# A minibinder against a GntR family regulator

A phenylalanine sits on one helix of our target, a bacterial GntR family transcriptional regulator, with its ring available to a partner. Nearby lie isoleucines, several charged side chains, and short strands joined by a loop.

The target sequence is: MHSGLNLAKADPRPIYLQIIEQVRQRIALGDWPAGFGLPSIRELSAELRVSVITVKRAYFELEREGVIVTRHGIGSVVAEVPDLQDRLFEAQLQPLLETLADLAVRHQLPIEALRARLAEAIRRAEDCS

We start from this helical minibinder of 89 residues: SLKEEITAGAVEMAKQGYSLDQILNFIYQSAKSFSEKEQIELLGMVVEALQELAKSSGGKIRELAEDLALMLKFFRKTDEEEDEEDQNQ

Predicted starting complex, target first:
Amino acid sequence: MHSGLNLAKADPRPIYLQIIEQVRQRIALGDWPAGFGLPSIRELSAELRVSVITVKRAYFELEREGVIVTRHGIGSVVAEVPDLQDRLFEAQLQPLLETLADLAVRHQLPIEALRARLAEAIRRAEDCS
Amino acid sequence: SLKEEITAGAVEMAKQGYSLDQILNFIYQSAKSFSEKEQIELLGMVVEALQELAKSSGGKIRELAEDLALMLKFFRKTDEEEDEEDQNQ
Repeated sequence: MHSGLNLAKADPRPIYLQIIEQVRQRIALGDWPAGFGLPSIRELSAELRVSVITVKRAYFELEREGVIVTRHGIGSVVAEVPDLQDRLFEAQLQPLLETLADLAVRHQLPIEALRARLAEAIRRAEDCS
Repeated sequence: SLKEEITAGAVEMAKQGYSLDQILNFIYQSAKSFSEKEQIELLGMVVEALQELAKSSGGKIRELAEDLALMLKFFRKTDEEEDEEDQNQ
């Protein structure tokens, strides 16, 4: 199965952190709902061309954070915890908002101009869905 | 042996107050050429050494040993699950 995960060549972070963030992103955006079966460690290692240990470390951290659960005989699945998707979405959204705000302040972009640009970006995104 | 030397180094880092991440990076860098099975075996050796040290040391060493043991338990559990899936396919 194709996971859709994509390792960025320019990303200086360790590979296991990149895997963690992309799994969190899939869950936050609803692509991987509660109970969704993650790729096996061997499958993901082969797909991404990274060591099995790297994938194991990523899955360990995700399980320790309560994002996934490993079930005997089934493998790893997205945890069935209330608000998980919303919490991961907010964690993804907050730093983007901070970056946007910093840019707007530095360039003295009025709030109404920012609102208009955001509304247009949202409209474009809705048209491409 | 090289595994014993790496284990001793990890134990010394623990005694000096290095973090879990620093110790893991040392182990990974030192054992890059090891097979994945050997890397897991080495982690087991480090866990055992830290558990022994924790008997005579403060709670920080015990916490470090517990964290590494949880990670090792997960690594071994996922090996068993992956092997079972291969046999059932």

Every structure and every change in binding here comes from a computational model, and none is measured. Each step mutates the binder and compares the result with the baseline, the best design so far.

## The face around target Phe60

Q: Is the E36A, K77R variant predicted to bind more strongly or more weakly than the baseline?

A: Neither; it is about on par. In helix 3, Glu36 lies against target Val52 and Ile53, while alanine reaches only Val52. In helix 4, Lys77 rests on target Thr70, whereas arginine forms a salt bridge with target Glu63. The changes may offset each other, or both may matter little. We keep neither.

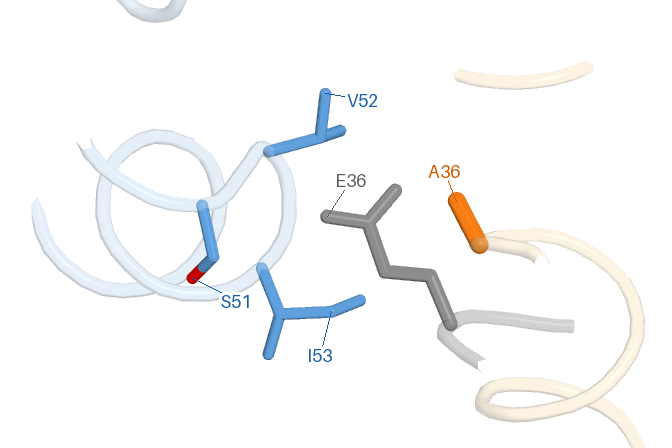
E36A beside target Ser51, Val52 and Ile53, with the old side chain in gray, the new one in orange and target residues in blue. The close-ups each come from a single predicted structure, whose polar contacts are dashed; the text goes by what most predictions agree on, which may be fewer bonds.

Q: Would M71I be likely to compromise the binder's hold?

A: Yes, the predicted hold weakens. Both methionine and isoleucine at this helix 4 position touch target Phe60, though binder Glu82 loses a hydrogen bond to the backbone of target Arg42. Perhaps the branched isoleucine fits the ring less comfortably than flexible methionine does. Met71 stays.

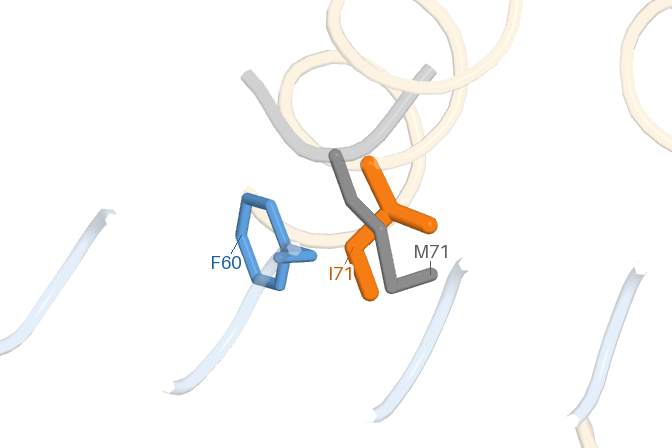
M71I next to target Phe60.

Q: Going by the prediction, would ordering F74W give us a better binder?

A: No, an equivalent one. Phe74, in helix 4, nestles against target Tyr59, Phe60 and Glu63. Tryptophan keeps the aromatic neighbours, reaches target Ile41 and Lys56, and hydrogen-bonds to Glu63. There seems to be room for a larger ring but no reward for it, so we keep phenylalanine.

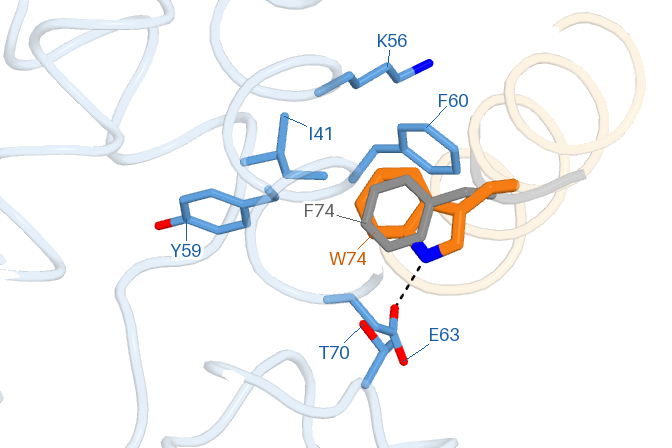
F74W among target Ile41, Lys56, Tyr59, Phe60, Glu63 and Thr70.

Q: What binding outcome should we expect from F74L together with E85R?

A: Probably greatly diminished binding. Leucine removes the ring that meets target Tyr59 and Phe60, and arginine reverses the charge of Glu85, which grazes target Ile74 and Gly75 from the end of helix 4. The model cannot place this variant reliably, and this step alone cannot tell us which mutation is responsible. We discard the pair.

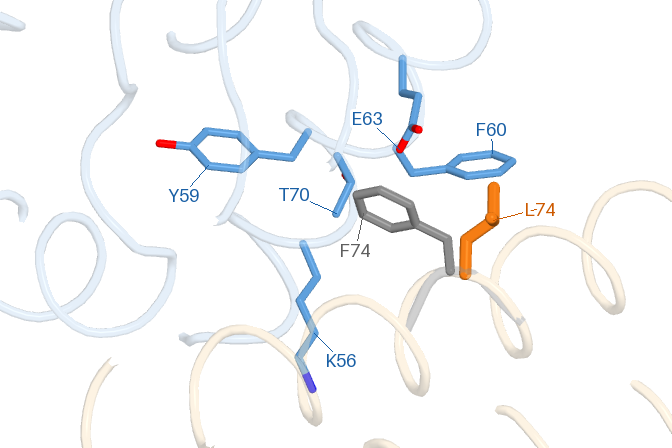
F74L with target Lys56, Tyr59, Phe60, Glu63 and Thr70.

Q: Which is modelled to bind more tightly, the E82Q variant or the baseline?

A: Neither; they look equivalent. Glu82, late in helix 4, lies against target Ile41 and Arg42 and hydrogen-bonds to their backbone. Glutamine only brushes Arg42, and the salt bridges from binder Asp83 and Asp86 to that arginine disappear, while binder Thr78 gains a hydrogen bond to target Lys56. This polar network appears to be negotiable. The baseline stands.

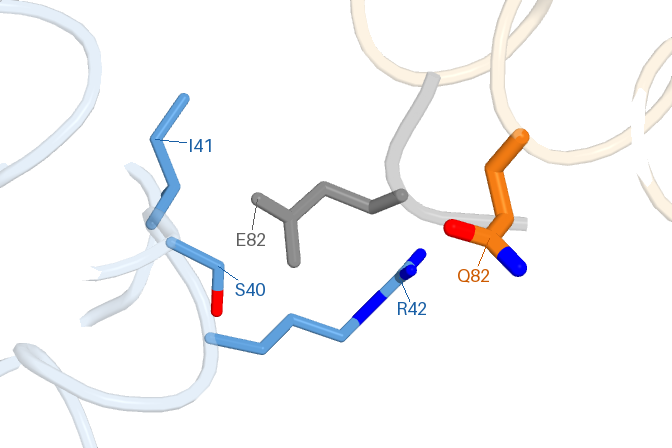
E82Q near target Ser40, Ile41 and Arg42.

Q: Is F74L on its own predicted to be a stronger or a weaker binder?

A: Far weaker, and again the model finds no trustworthy pose. So F74L suffices for the collapse, with no help from E85R. Leucine is hydrophobic, but since phenylalanine and tryptophan both serve, we can infer that the surface at target Tyr59 and Phe60 needs a broad, flat ring. We retain Phe74.

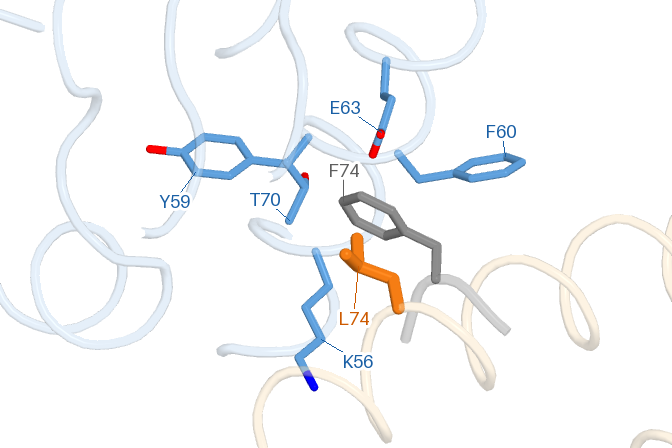
F74L, as a single mutation, facing target Lys56, Tyr59, Phe60, Glu63 and Thr70.

Q: Is L70A likely to loosen the modelled hold?

A: Unlikely; the hold probably stays the same. Leu70 sits one turn of helix 4 before Phe74 and touches target Phe60, and alanine still makes that contact. The extra bulk of leucine seems to add little, but removing it brings no gain, so it remains.

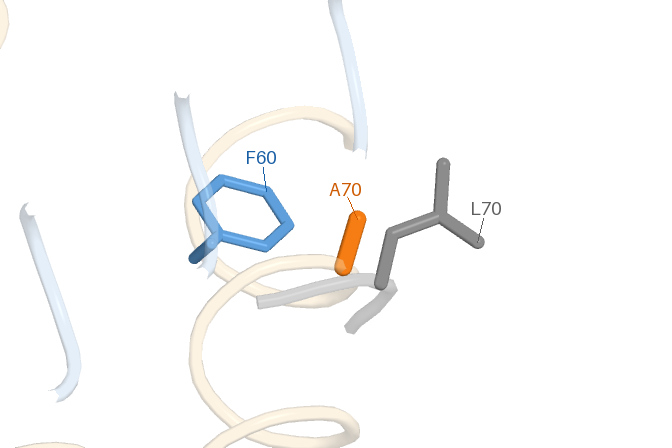
L70A beside target Phe60.

Q: If we ordered F75R, should we expect a better binder?

A: No, a much worse one. In helix 4, Phe75 lies across target Ile53, Lys56 and Arg57, and has a backbone hydrogen bond with Lys56. The arginine variant has no dependable pose to inspect. A plausible reading is that the ring covers the isoleucine and the hydrocarbon stems of the basic residues, where another positive charge is unwelcome. Phe75 stays.

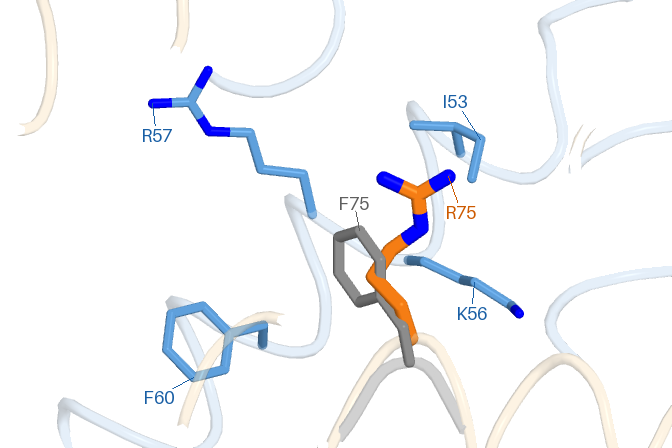
F75R, laid onto the earlier design's pose, with target Ile53, Lys56, Arg57 and Phe60.

Q: What is the expected outcome of combining E36A with L70A?

A: Probably unchanged binding. Ala36 loses target Ile53 and only skims Val52, while Ala70 still meets target Phe60. Binder Thr78 again finds target Lys56. Trimming both side chains at no apparent cost suggests that neither bears much load. We carry neither mutation forward.

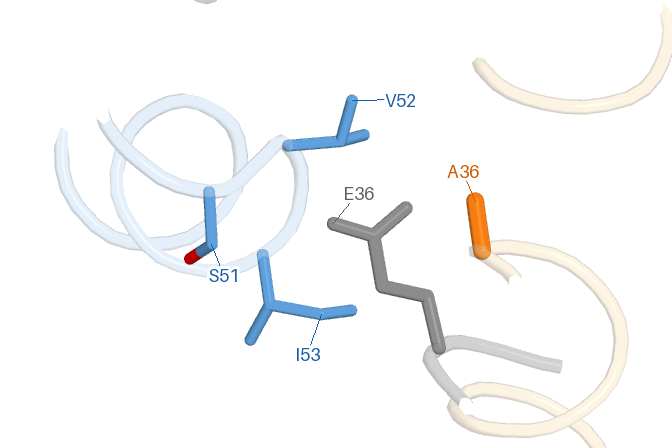
E36A near target Ser51, Val52 and Ile53.

## The acidic residues of helices 3 and 4

Q: Set E36Y with E82W against the baseline: which has the tighter predicted binding?

A: Neither; they look alike. Tyr36 keeps target Val52 and Ile53 and extends to Lys56. Trp82 gives up the glutamate's contacts with target Ile41 and Arg42 and finds no lasting partner, while binder Glu81 shifts from target His72 to the backbone of Ile41. Large rings bring no net benefit here, and we leave them behind.

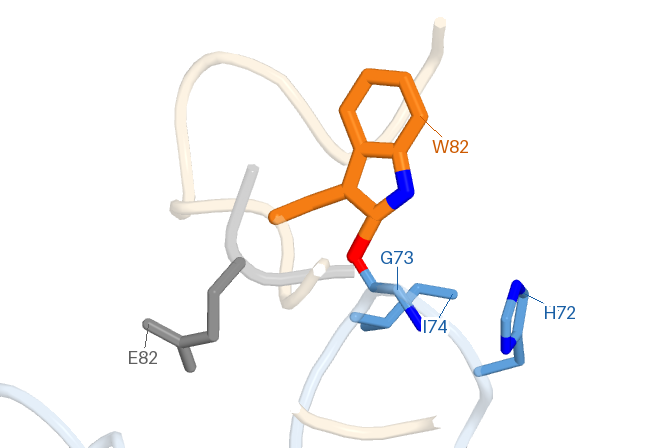
E82W with target His72, Gly73 and Ile74, the old binder laid onto the new pose.

Q: Does the model make D79E stronger or weaker than the baseline?

A: Stronger. Asp79, in helix 4, forms a salt bridge with target Lys56, yet the longer glutamate hardly reaches that lysine. Instead, binder Glu36 takes up the salt bridge, Thr78 hydrogen-bonds to the lysine, and Met71 gains contact with target Arg57. The benefit may come from this rearrangement, although the Thr78 bond also appears in variants that gain nothing. D79E enters the baseline.

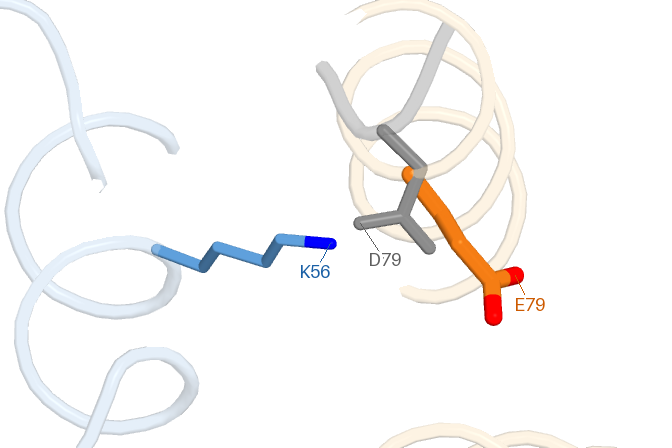
D79E beside target Lys56.

## Helix 2 and the edges of the site

Q: Would L20I with L24V be expected to compromise the hold?

A: Unlikely; the hold probably tightens. Both positions are in helix 2. Residue 20 has no persistent contact with the target before or after, and valine at 24 touches target Arg57 just as leucine does. The contacts do not explain the gain, nor can we credit either mutation alone. Both join the baseline.

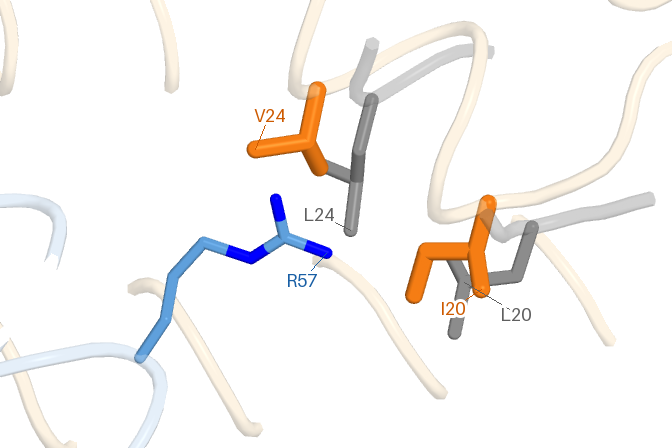
L24V and L20I, shown with target Arg57.

Q: Would an order for Y28A with F75M bring us a better binder, as modelled?

A: No, a worse one. Residue 28, in helix 2, touches target Ile53 as either tyrosine or alanine. Met75 keeps target Ile53 and Lys56, including the backbone hydrogen bond, but loses Arg57, as does binder Val24. Binder Glu82 also leaves Lys56. Poorer coverage of Ile53 and Arg57 may be the cost, but with two rings removed we cannot divide the blame. We restore both.

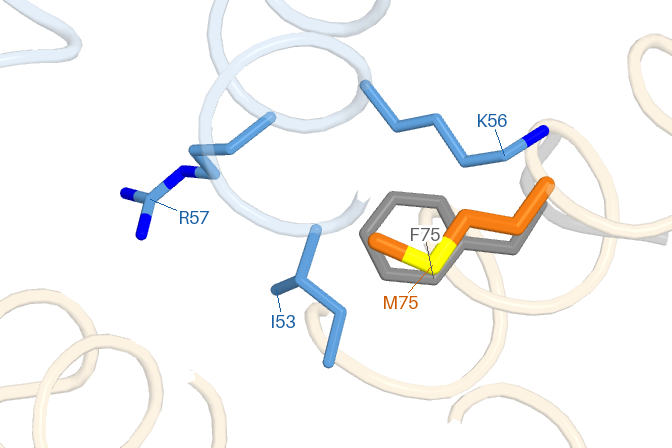
F75M against target Ile53, Lys56 and Arg57.

Q: What do we expect K77A to do to binding?

A: Probably diminish it. In this baseline, Lys77 of helix 4 makes only glancing contact with target Glu63 and Thr70, and alanine loses even that. Since arginine was tolerated in the first step, a long, positive side chain near Glu63 may help more than those light contacts suggest. Lys77 stays.

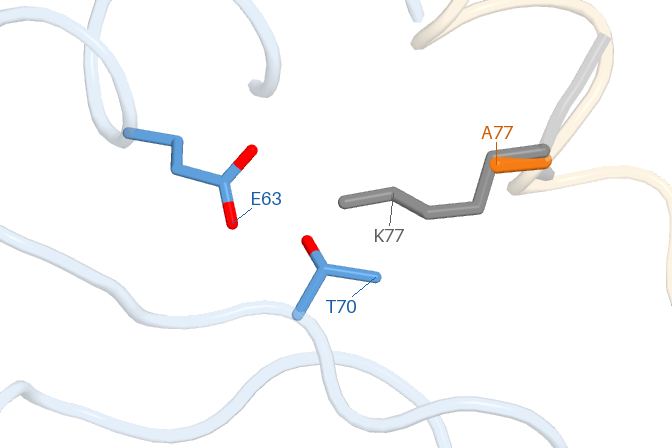
K77A with target Glu63 and Thr70.

Q: Between the D67E variant and the baseline, which is predicted to grip more tightly?

A: Neither; they look equivalent. Asp67, in helix 4, forms a salt bridge with target Arg64. Glutamate preserves it and also lies along the arginine. Either acid appears able to reach this flexible partner, so we keep aspartate.

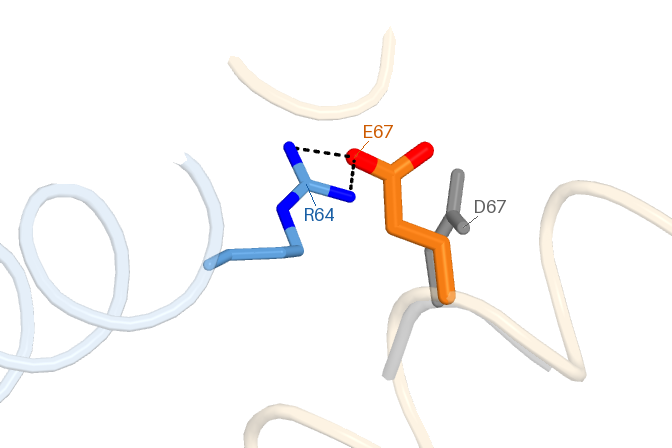
D67E next to target Arg64.

Q: Is E84S with E85Q a stronger or a weaker binder in the model?

A: Neither; it roughly matches the baseline. At the end of helix 4, Ser84 loses a faint contact with target His72. Gln85 exchanges the glutamate's salt bridge to target Arg42 for a hydrogen bond to the backbone of target Gly73, and binder Glu36 picks up Arg42. The polar partners seem to trade places easily. We adopt neither mutation.

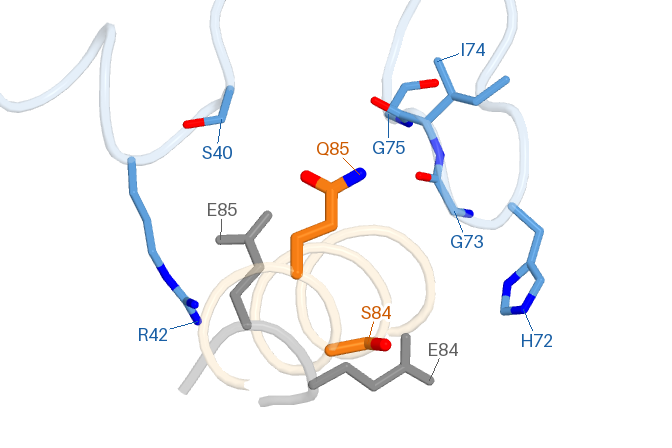
E85Q and E84S near target Ser40, Arg42, His72 and Gly73.

Q: Is Q39R likely to undermine the predicted hold?

A: Yes, it probably weakens it. Gln39, in helix 3, just reaches target Ile53, and arginine makes no stable contact. Elsewhere, binder Val24 slides from target Arg57 to Ile53, Phe74 loses contact with target Lys56, and Phe75 loses its backbone hydrogen bond to that lysine. Added positive charge near this basic face may disturb how the binder sits. We keep Gln39.

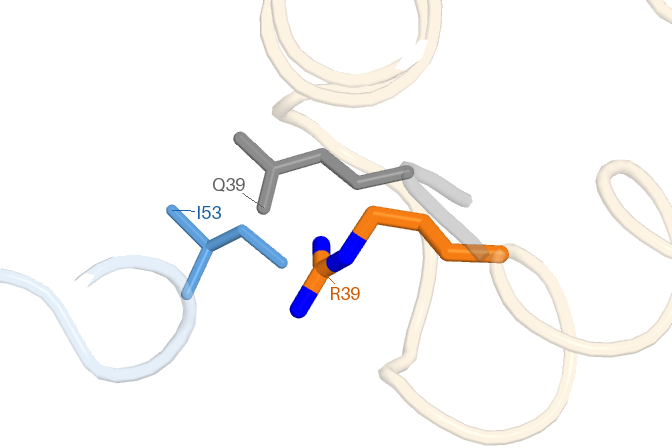
Q39R beside target Ile53.

## The target's strands and loop

Q: Should we expect a better binder if we order E81M?

A: Yes, a better one. In this baseline, Glu81 of helix 4 only skirts target Arg71, His72 and Gly73. Methionine settles against target Thr70, Arg71, His72 and Gly75. Binder Phe74 now reaches Thr70 too, and Lys77 hydrogen-bonds to that threonine's backbone. An uncharged side chain can probably nestle here without the cost of stripping water from a carboxylate. E81M enters the baseline.

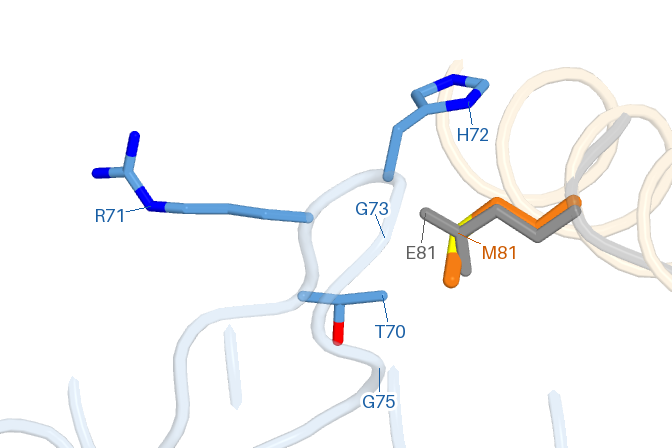
E81M with target Thr70, Arg71, His72, Gly73 and Gly75.

Q: What binding outcome is expected from M81Y?

A: Probably no change. Tyrosine keeps target Thr70, Arg71 and His72 but misses Gly75. Binder Phe74 loses target Lys56 and Thr70, and Lys77 loses its bond to the Thr70 backbone, while Glu36 and Glu82 find new partners around target Arg42. The patch appears to accept either large, uncharged side chain. Met81 stays.

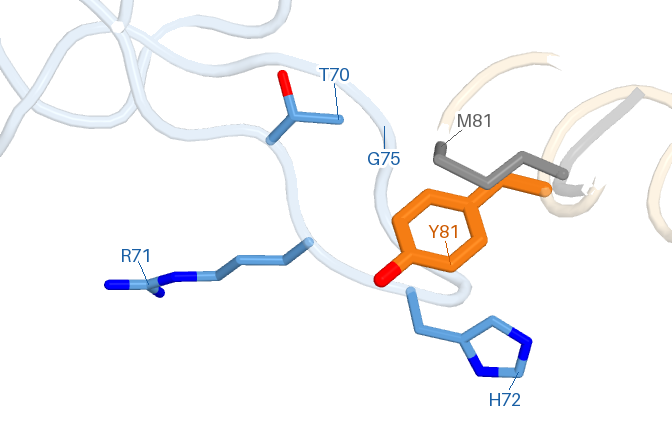
M81Y with target Thr70, Arg71, His72 and Gly75.

## What this target asks of a binder

The best design carries L20I, L24V, D79E and E81M. It is predicted to bind far better than the starting design, and its modelled interface is confident.

Its sequence is: SLKEEITAGAVEMAKQGYSIDQIVNFIYQSAKSFSEKEQIELLGMVVEALQELAKSSGGKIRELAEDLALMLKFFRKTEEMEDEEDQNQ

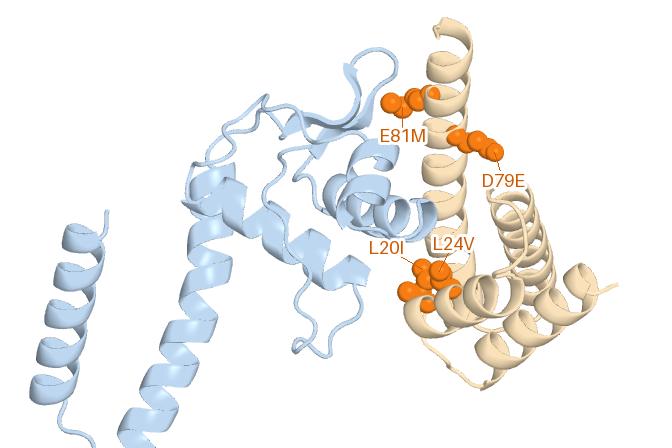
The whole final complex, with the target in pale blue, the binder in pale orange and the side chains that differ from the start as orange spheres.

The predictions favor an interface built on helix 4. Binder position 74 needs an aromatic ring, phenylalanine or tryptophan, against target Tyr59 and Phe60. Phenylalanine at 75 suits target Ile53, Lys56 and Arg57, and methionine at 71 does better than isoleucine beside Phe60. Further along, they favor a long, positive side chain at 77 near target Glu63, glutamate over aspartate at 79, and methionine or tyrosine at 81 against the strands and loop. In helix 2, Ile20 and Val24 are favored as a pair.

Binder acids meet the target's basic residues, with Asp21 at Arg57 and either acid at position 67 facing Arg64. Positions 36, 70, 82, 84 and 85 look tolerant of the changes tried. Above all, the predictions argue against leucine at 74 and arginine at 75. They also disfavor arginine at 39, alanine at 77, and removing the rings at 28 and 75 together.